The target is a KH domain-containing protein from an unclassified Pseudanabaena.

Target sequence: MPDYLALVKFLIEPLLDKPSALSLDCEKNSAGDRLRVRIAFDALDKGRVLGRYGRTIQAIRTVVTTAAQSANQVVHLDVYDPNPTEKHLNRENSEEPRSRSRSAPPPKRKSIE

Starting nanobody, numbered sequentially along its chain: QVQLQESGGGLVEAGGSLRLSCLGSGLADGIYNWGWFRQAPGKEREFVASIERIGIRTNYADSVKGRFTISRDNAKNTVYLQMSSLKPEDTAVYYCAGTITPDNIVWGQGTQVTVSS

The predicted pose of the binder on its target:
């Protein structure tokens, strides 16, 4: 079985404040050409894993699906999200046709103190 | 931009040892997780080992635990994979990987390791 769990762990674990709560599993169909990777983590790490506008998890999906294509497999990543609050925010501000702007969010790295 | 270059691959007999090196150039000090992956002919690329640049956490695939050791030299932006007790099933192209951001992984071109008999 391709080591998709190790690849996902390599990408995600360093982002986590609580890496010990990371839970990964993989199930596949009887033919072995379609796989589902399930990802769960501490709720406090949700923003780090998803990233702004879901971009971080999207990039991870791309890396994994590219690896799967090379192995002639289809892999689906299922991220467990027990609190879909960010999803509701997206629906409230759904102007996605134009929100692919190049404006980088300013990282407010300046210490206030 | 970051580039990774592996070296140290070659032919070695079973039971032997080999050390791989991965040199990062450009803005490689922005890498926060280093990894080694490998791909045997006709097989998928698989994880071998990883080491955090700043933290001390390392991870190993079960198949290499106790035989392989990952280490780093941050001053040289270099990561090493010391391989011992090599087996024919370790034969693969070994790739270095570095994560700069969660959405930006840099890969090396790979170095061939062949373990005979």
């Amino acid at each position: 079985m391709p080591d998709y769990l190790a690849l996902v762990k390599f990408l995600i674990e360093p982002l986590l404040d609580k890496p010990s709560a990371l839970s990964l599993d993989c199930e596949k169909n009887s033919a072995g050409d379609r796989l589902r990777v399930r990802i769960a983590f501490d709720a406090l790490d949700k923003g780090r894993v998803l990233g702004r506008y879901g971009r971080t998890i999207q990039a991870i999906r791309t890396v994994v699906t590219t690896a799967a294509q090379s192995a002639n497999q289809v892999v689906h990543l299922d991220v467990y999200d027990p609190n879909p609050t960010e999803k509701h925010l997206n629906r409230e501000n759904s102007e996605e046709p134009r929100s692919r702007s190049r404006s980088a969010p300013p990282p407010k790295r300046k210490s206030i103190e | 931009q970051v580039q990774l270059q592996e070296s140290g691959g070659g032919l070695v007999e079973a039971g032997g040892s080999l050390r791989l090196s991965c040199l990062g150039s450009g803005l490689a000090d922005g890498i926060y997780n280093w990894g080694w992956f490998r791909q045997a002919p006709g097989k998928e690329r698989e994880f071998v080992a990883s080491i955090e640049r700043i933290g001390i956490r390392t991870n190993y695939a079960d198949s290499v635990k106790g035989r392989f050791t990952i280490s780093r030299d941050n001053a040289k932006n270099t990561v090493y994979l010391q391989m011992s007790s090599l087996k024919p099933e370790d034969t693969a192209v070994y790739y270095c990987a570095g994560t700069i951001t969660p959405d930006n992984i840099v890969w090396g071109q790979g170095t061939q390791v062949t373990v005979s008999s």

All structures and binding effects here are predictions from computer-modelled interfaces, not measurements.

## Mutant 1

Q: What do W34K and G35F do in the binder's CDR1?

A: Predicted binding is reduced. W34 and G35 only graze target F10, and the mutant has no reliable placement on the target. A new charge or added bulk may disturb the nanobody's fold here. The starting sequence remains the working design.

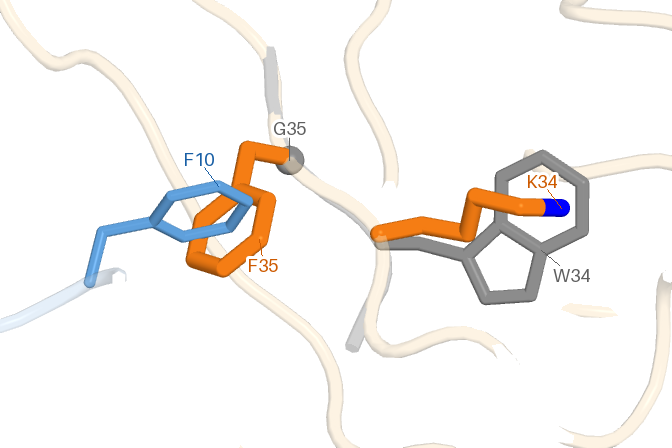
W34K and G35F, overlaid on the earlier pose near target F10, with old side chains gray, new ones orange and target residues blue. Throughout, dashed lines are the polar contacts of just the one model drawn; a bond that most other predictions lack is treated as absent in the text.

## Mutant 2

Q: How does the binder fare with N33D, S50N and P102A, one substitution in each CDR?

A: It is expected to be a weaker binder. N33 hydrogen-bonds to the backbone of target F10 and touches F10 and P14, S50 also meets F10, and P102 rests on target T56. The new pose is uncertain, and all three are dropped. Aspartate lacks asparagine's side-chain hydrogen-bond donor, which is one possible cause.

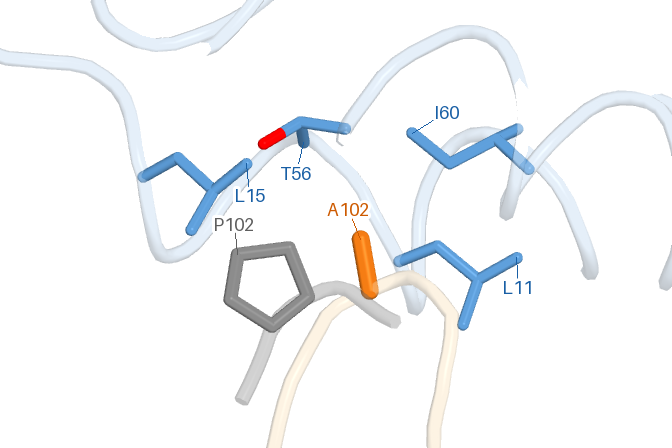
P102A, overlaid on the earlier pose, with target L11, L15, T56 and I60.

## Mutant 3

Q: What follows from T99V alone, in CDR3?

A: Predicted binding is greatly improved. T99 touches target F10, while V99 reaches both F10 and L11. Valine replaces threonine's hydroxyl with a methyl at nearly the same size, which probably suits this nonpolar helical surface. Binder Y32 also gains a hydrogen bond to the backbone of target L11, and binder E52 settles against target P14, though near the like charge of target E13. This becomes the working design.

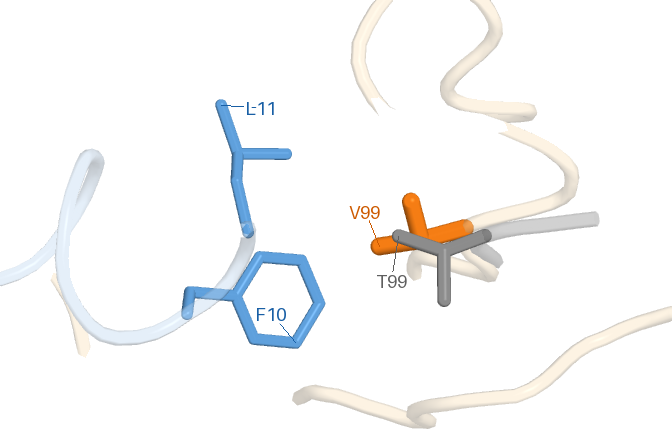
T99V with target F10 and L11.

## Mutant 4

Q: What about G35W in CDR1, R57N in CDR2 and D103I in CDR3?

A: A much weaker binder is expected, so none is kept. Beforehand, G35 skims target F10, R57 lies against target E13 and P19, and D103 meets target A59. No dependable pose emerges afterwards. As in mutant 1, a large ring at position 35 may not fit, but shortening R57 could also matter.

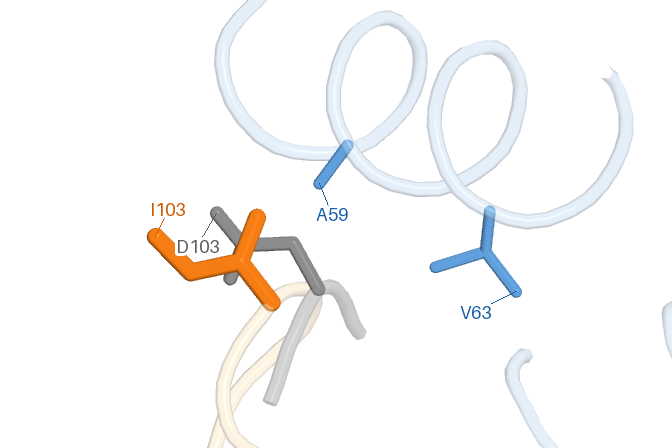
D103I, overlaid on the earlier pose, with target A59 and V63.

## Mutant 5

Q: How does the CDR1 substitution Y32F turn out?

A: Predicted binding is sharply reduced. Y32 lies against target P14 and L15 and hydrogen-bonds to the backbone of target L11, whereas the F32 mutant cannot be placed with confidence. Only a hydroxyl is removed, which suggests that this group helps anchor the working design. Y32 stays.

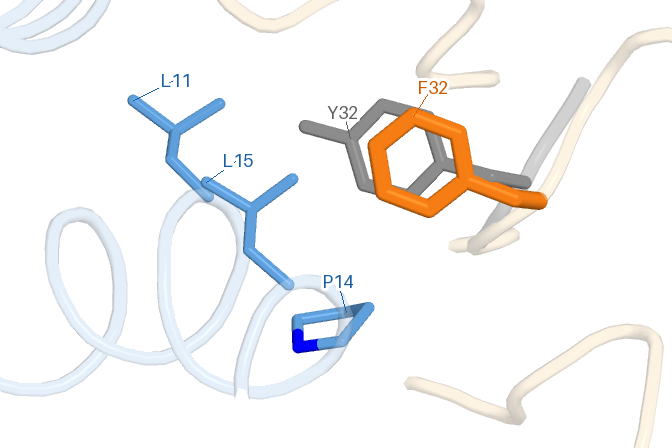
Y32F with target L11, P14 and L15.

## Mutant 6

Q: What happens with Y32R, E52Y and V99A, spread across the three CDRs?

A: The mutant is expected to be a far weaker binder. R32 loses the hydrogen bond to target L11 and only brushes target P14, while A99 keeps target F10 but no longer reaches L11. There are gains too. Y52 removes the like-charge pairing with target E13 and hydrogen-bonds to its backbone, binder R57 forms a salt bridge with E13, and binder P102 touches target L15. The losses around L11 apparently outweigh these, and the set is discarded.

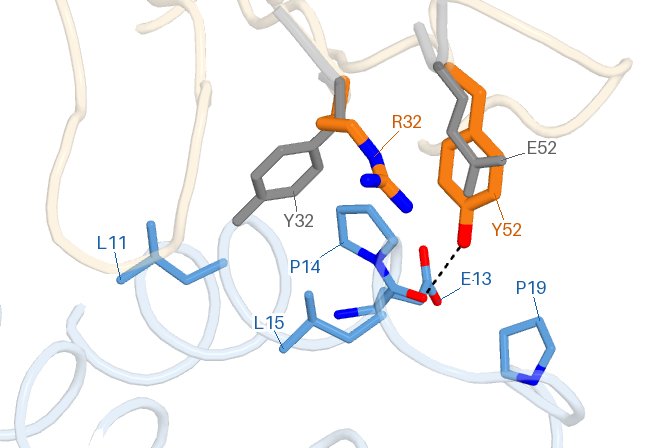
E52Y and Y32R with target L11, E13, P14, L15 and P19.

## Mutant 7

Q: Where do Y32L and W34T in CDR1, with R57Y in CDR2, leave the design?

A: They leave predicted binding greatly reduced. L32 holds target P14 but gives up L15 and the hydrogen bond to L11. T34, like W34, scarcely meets target F10, and Y57 keeps target P19 but loses E13. Binder E52 moves away from target E13 and P14, while binder P102 picks up L15. Thinner coverage of this helix may explain the result. The working design stands.

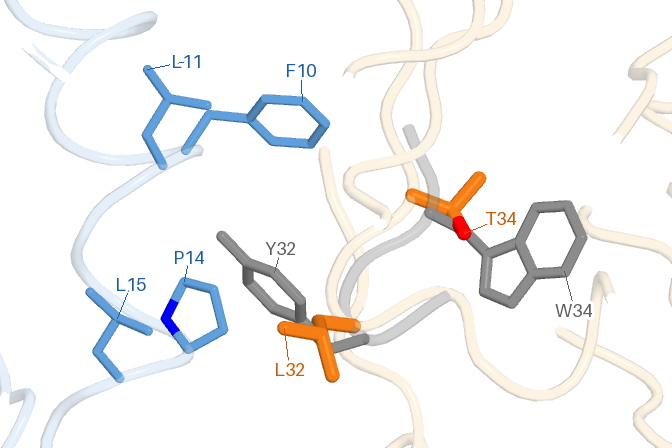
Y32L and W34T with target F10, L11, P14 and L15.

## Mutant 8

Q: And if Y32R and W34Y in CDR1 accompany V99Y in CDR3?

A: Expect a much weaker binder. The substitutions replace Y32's bond to target L11, W34's faint touch on target F10 and V99's fit against both. The resulting pose is unreliable, and none is retained. Tyrosine may be too large for position 99, though the loss of Y32 could be enough by itself.

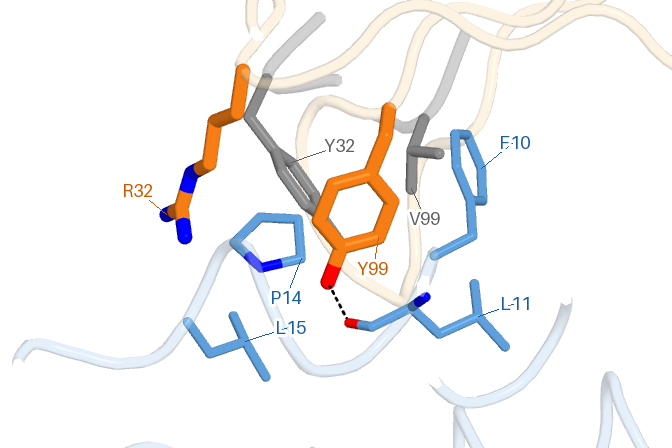
V99Y and Y32R with target F10, L11, P14 and L15.

## Mutant 9

Q: What comes of N33Y in CDR1 with E52R in CDR2?

A: Predicted binding is reduced by a wide margin. Arginine at 52 could in principle complement target E13, but no credible pose shows it doing so. Meanwhile, a bulky ring replaces N33, which bonds to the backbone of target F10 and touches P14. That loss might mask any benefit from the charge reversal. Both are dropped.

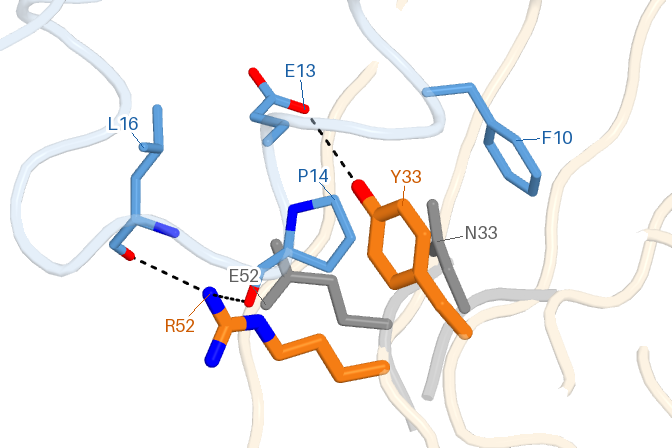
N33Y and E52R with target F10, E13, P14 and L16.

## Mutant 10

Q: What is the effect of I54R and G55T, neighbours in CDR2?

A: The result is expected to be a stronger binder. Neither position makes lasting contact with the target before or after, so the contacts do not explain it. A change in loop shape or overall charge is possible. Both join the working design.

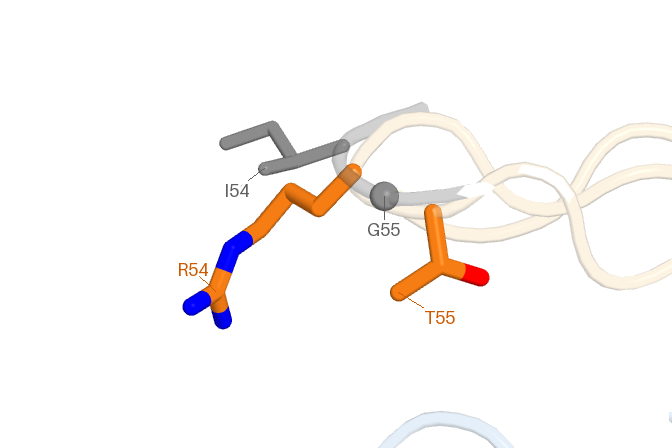
I54R and G55T, with no target residue close enough to draw.

## Mutant 11

Q: How do E52T in CDR2 and P102S in CDR3 perform?

A: Predicted binding is strongly reduced, and neither is kept. E52 sits against target P14 near E13, and P102 against target T56. With the smaller or more flexible replacements, the pose is in doubt. Losing proline may loosen CDR3, and removing the like charge at 52 is not enough to help this combination.

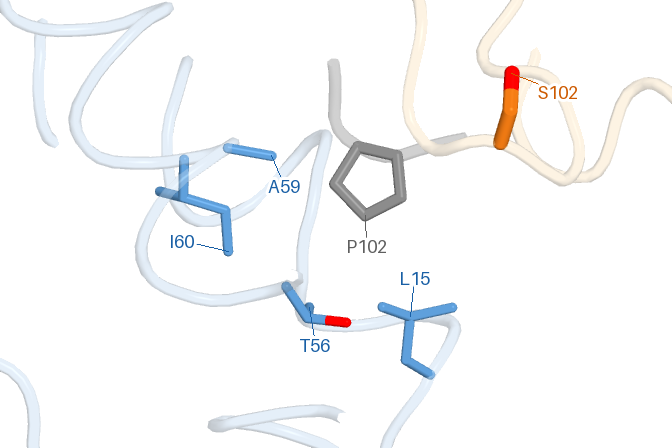
P102S, overlaid on the earlier pose, with target L15, T56, A59 and I60.

## Mutant 12

Q: What does Y32L do by itself in CDR1?

A: It gives a weaker predicted binder. Leucine cannot make tyrosine's hydrogen bond to the backbone of target L11, and it only skims target P14 and L15. Nonpolar character alone seems insufficient to replace Y32 in this working design, so the tyrosine stays.

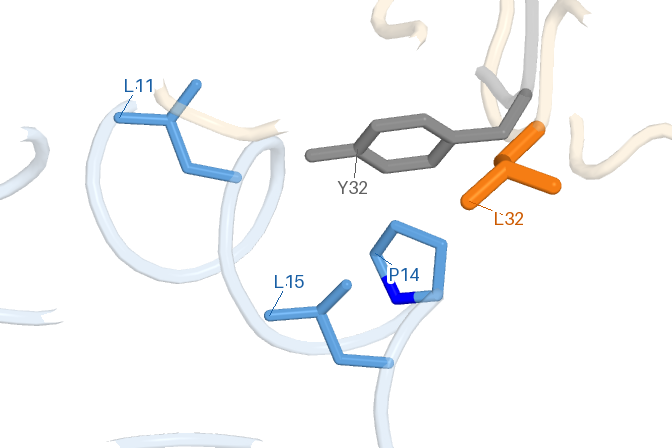
Y32L with target L11, P14 and L15.

## Mutant 13

Q: What results from W34T in CDR1, R53S in CDR2 and P102S in CDR3?

A: Predicted binding is heavily reduced. Position 34 still just grazes target F10, and position 53 stays clear of the target, but S102 loses proline's contact with target T56. Binder Y32 loses its bond to target L11 and framework E44 leaves target M1, although framework F37 gains target L7. The binder seems to shift as a whole, and these substitutions are set aside.

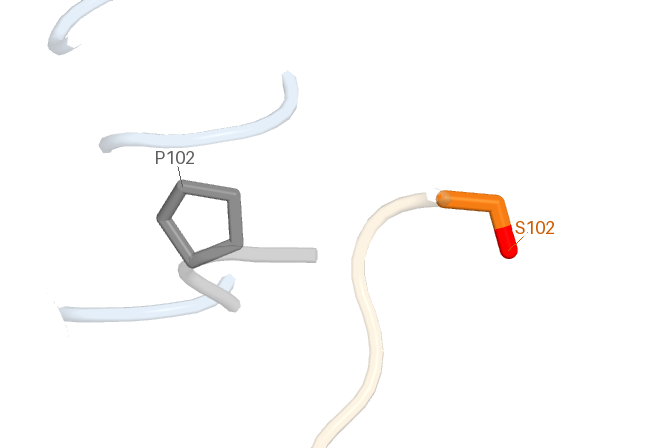
P102S, with the old binder overlaid on the new pose and no target residue close enough to draw.

## Mutant 14

Q: How does V99W, in CDR3, compare with the working design?

A: It is expected to be a far weaker binder. V99 nestles against target F10 and L11, but the W99 mutant finds no trustworthy pose. Tryptophan is largely nonpolar too, so its size is the likely problem. V99 stays.

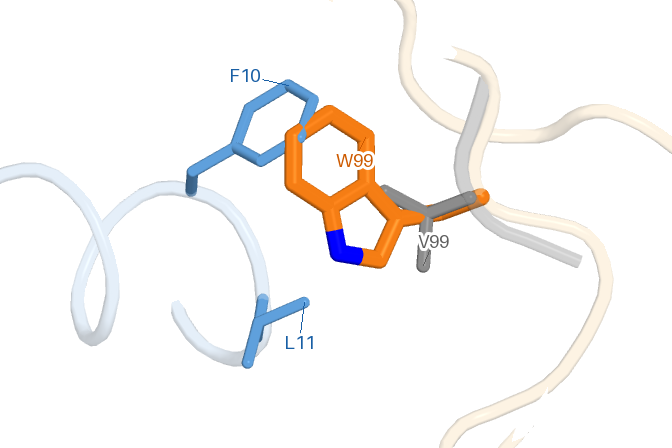
V99W, overlaid on the earlier pose, with target F10 and L11.

## Mutant 15

Q: What if Y32L and W34T are the only substitutions, both in CDR1?

A: Predicted binding is greatly reduced, and the pair is dropped. L32 retains only target P14, binder P102 gains target L15, and T34 remains marginal at target F10. The loss is larger than with Y32L alone, suggesting that W34T adds a cost here, perhaps by supporting the loop less well.

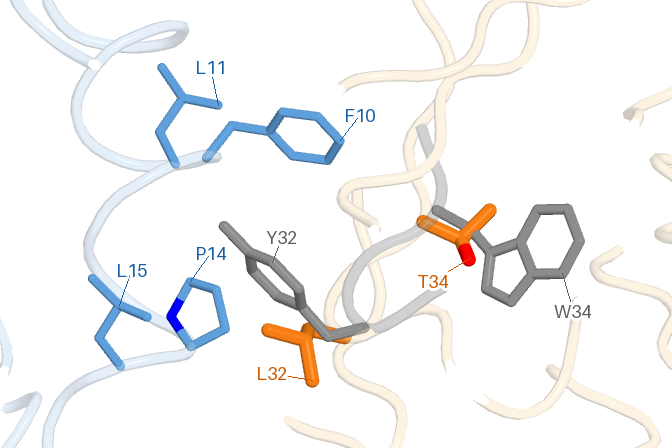
Y32L and W34T with target F10, L11, P14 and L15.

## Mutant 16

Q: What about D29S and Y32L in CDR1, together with D103M in CDR3?

A: Predicted binding is improved. Position 29 has no persistent target contact either way, and L32 again keeps only target P14. But where D103 meets just target A59, M103 spreads across target L11, L15, T56, A59 and I60. Binder I105 also gains contact with target F10 and V63. Flexible, uncharged methionine plausibly fills this mostly nonpolar patch and covers for the missing tyrosine, although no mutant tests D103M alone. All three enter the working design.

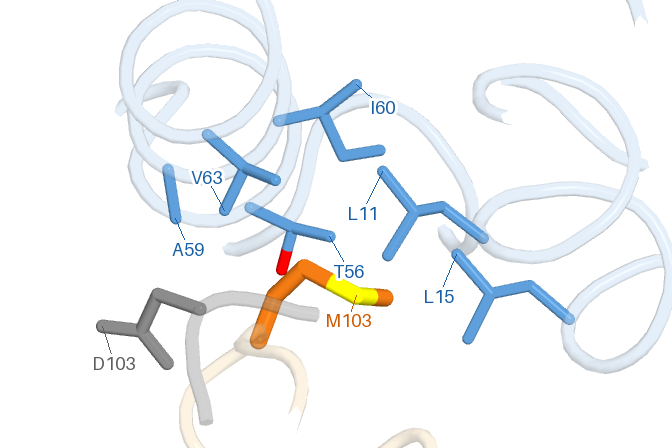
D103M with target L11, L15, T56, A59, I60 and V63.

## Mutant 17

Q: What do W34T in CDR1 and I56G in CDR2 do to this working design?

A: Predicted binding is essentially unchanged. Position 34 brushes target F10 before and after, and binder position 56 has no regular target contact. Either W34 matters less in this setting or I56G offsets its loss. Neither is carried forward.

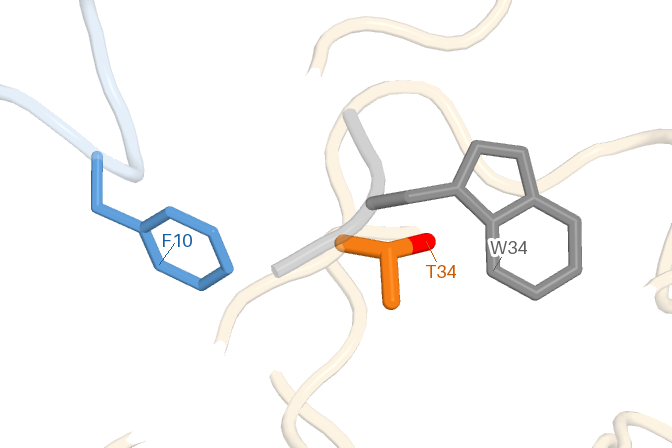
W34T with target F10.

## What the predictions favor

The best design is mutant 16, carrying D29S, Y32L, I54R, G55T, V at 99 from T99V, and D103M. It has a confidently modelled interface and is expected to be a much stronger binder than the start.

Final sequence: QVQLQESGGGLVEAGGSLRLSCLGSGLASGILNWGWFRQAPGKEREFVASIERRTIRTNYADSVKGRFTISRDNAKNTVYLQMSSLKPEDTAVYYCAGVITPMNIVWGQGTQVTVSS

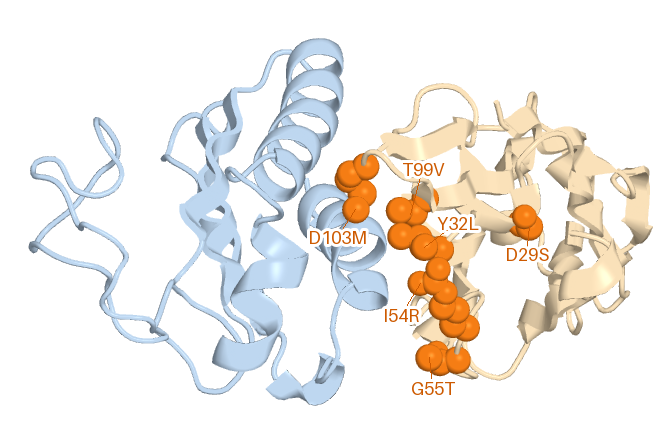
The whole final complex, with the target pale blue, the binder pale orange and side chains that differ from the start as orange spheres.

The predictions favor close nonpolar coverage of the target's helices, centred on F10 and L11. Binder F37, S50, A97, V99 and I105 gather around target F10. The clearest preference is a compact nonpolar side chain at binder position 99, where valine outperforms both threonine and tryptophan. A long, flexible one at 103 appears to suit the patch spanning target L11, L15, T56, A59 and I60.

Polar contacts border this core: binder N33 bonds to the backbone of target F10, and binder N59 to target K9 and E13. At binder position 32, beside target P14, tyrosine is favored while D103 is present, and leucine succeeds only alongside D103M and D29S.

The predictions argue against bulk at binder position 99 and, less certainly, at 35. Replacing binder N33, E52, R57 or P102 also goes with reduced predicted binding, though always in combinations, so their individual importance remains uncertain.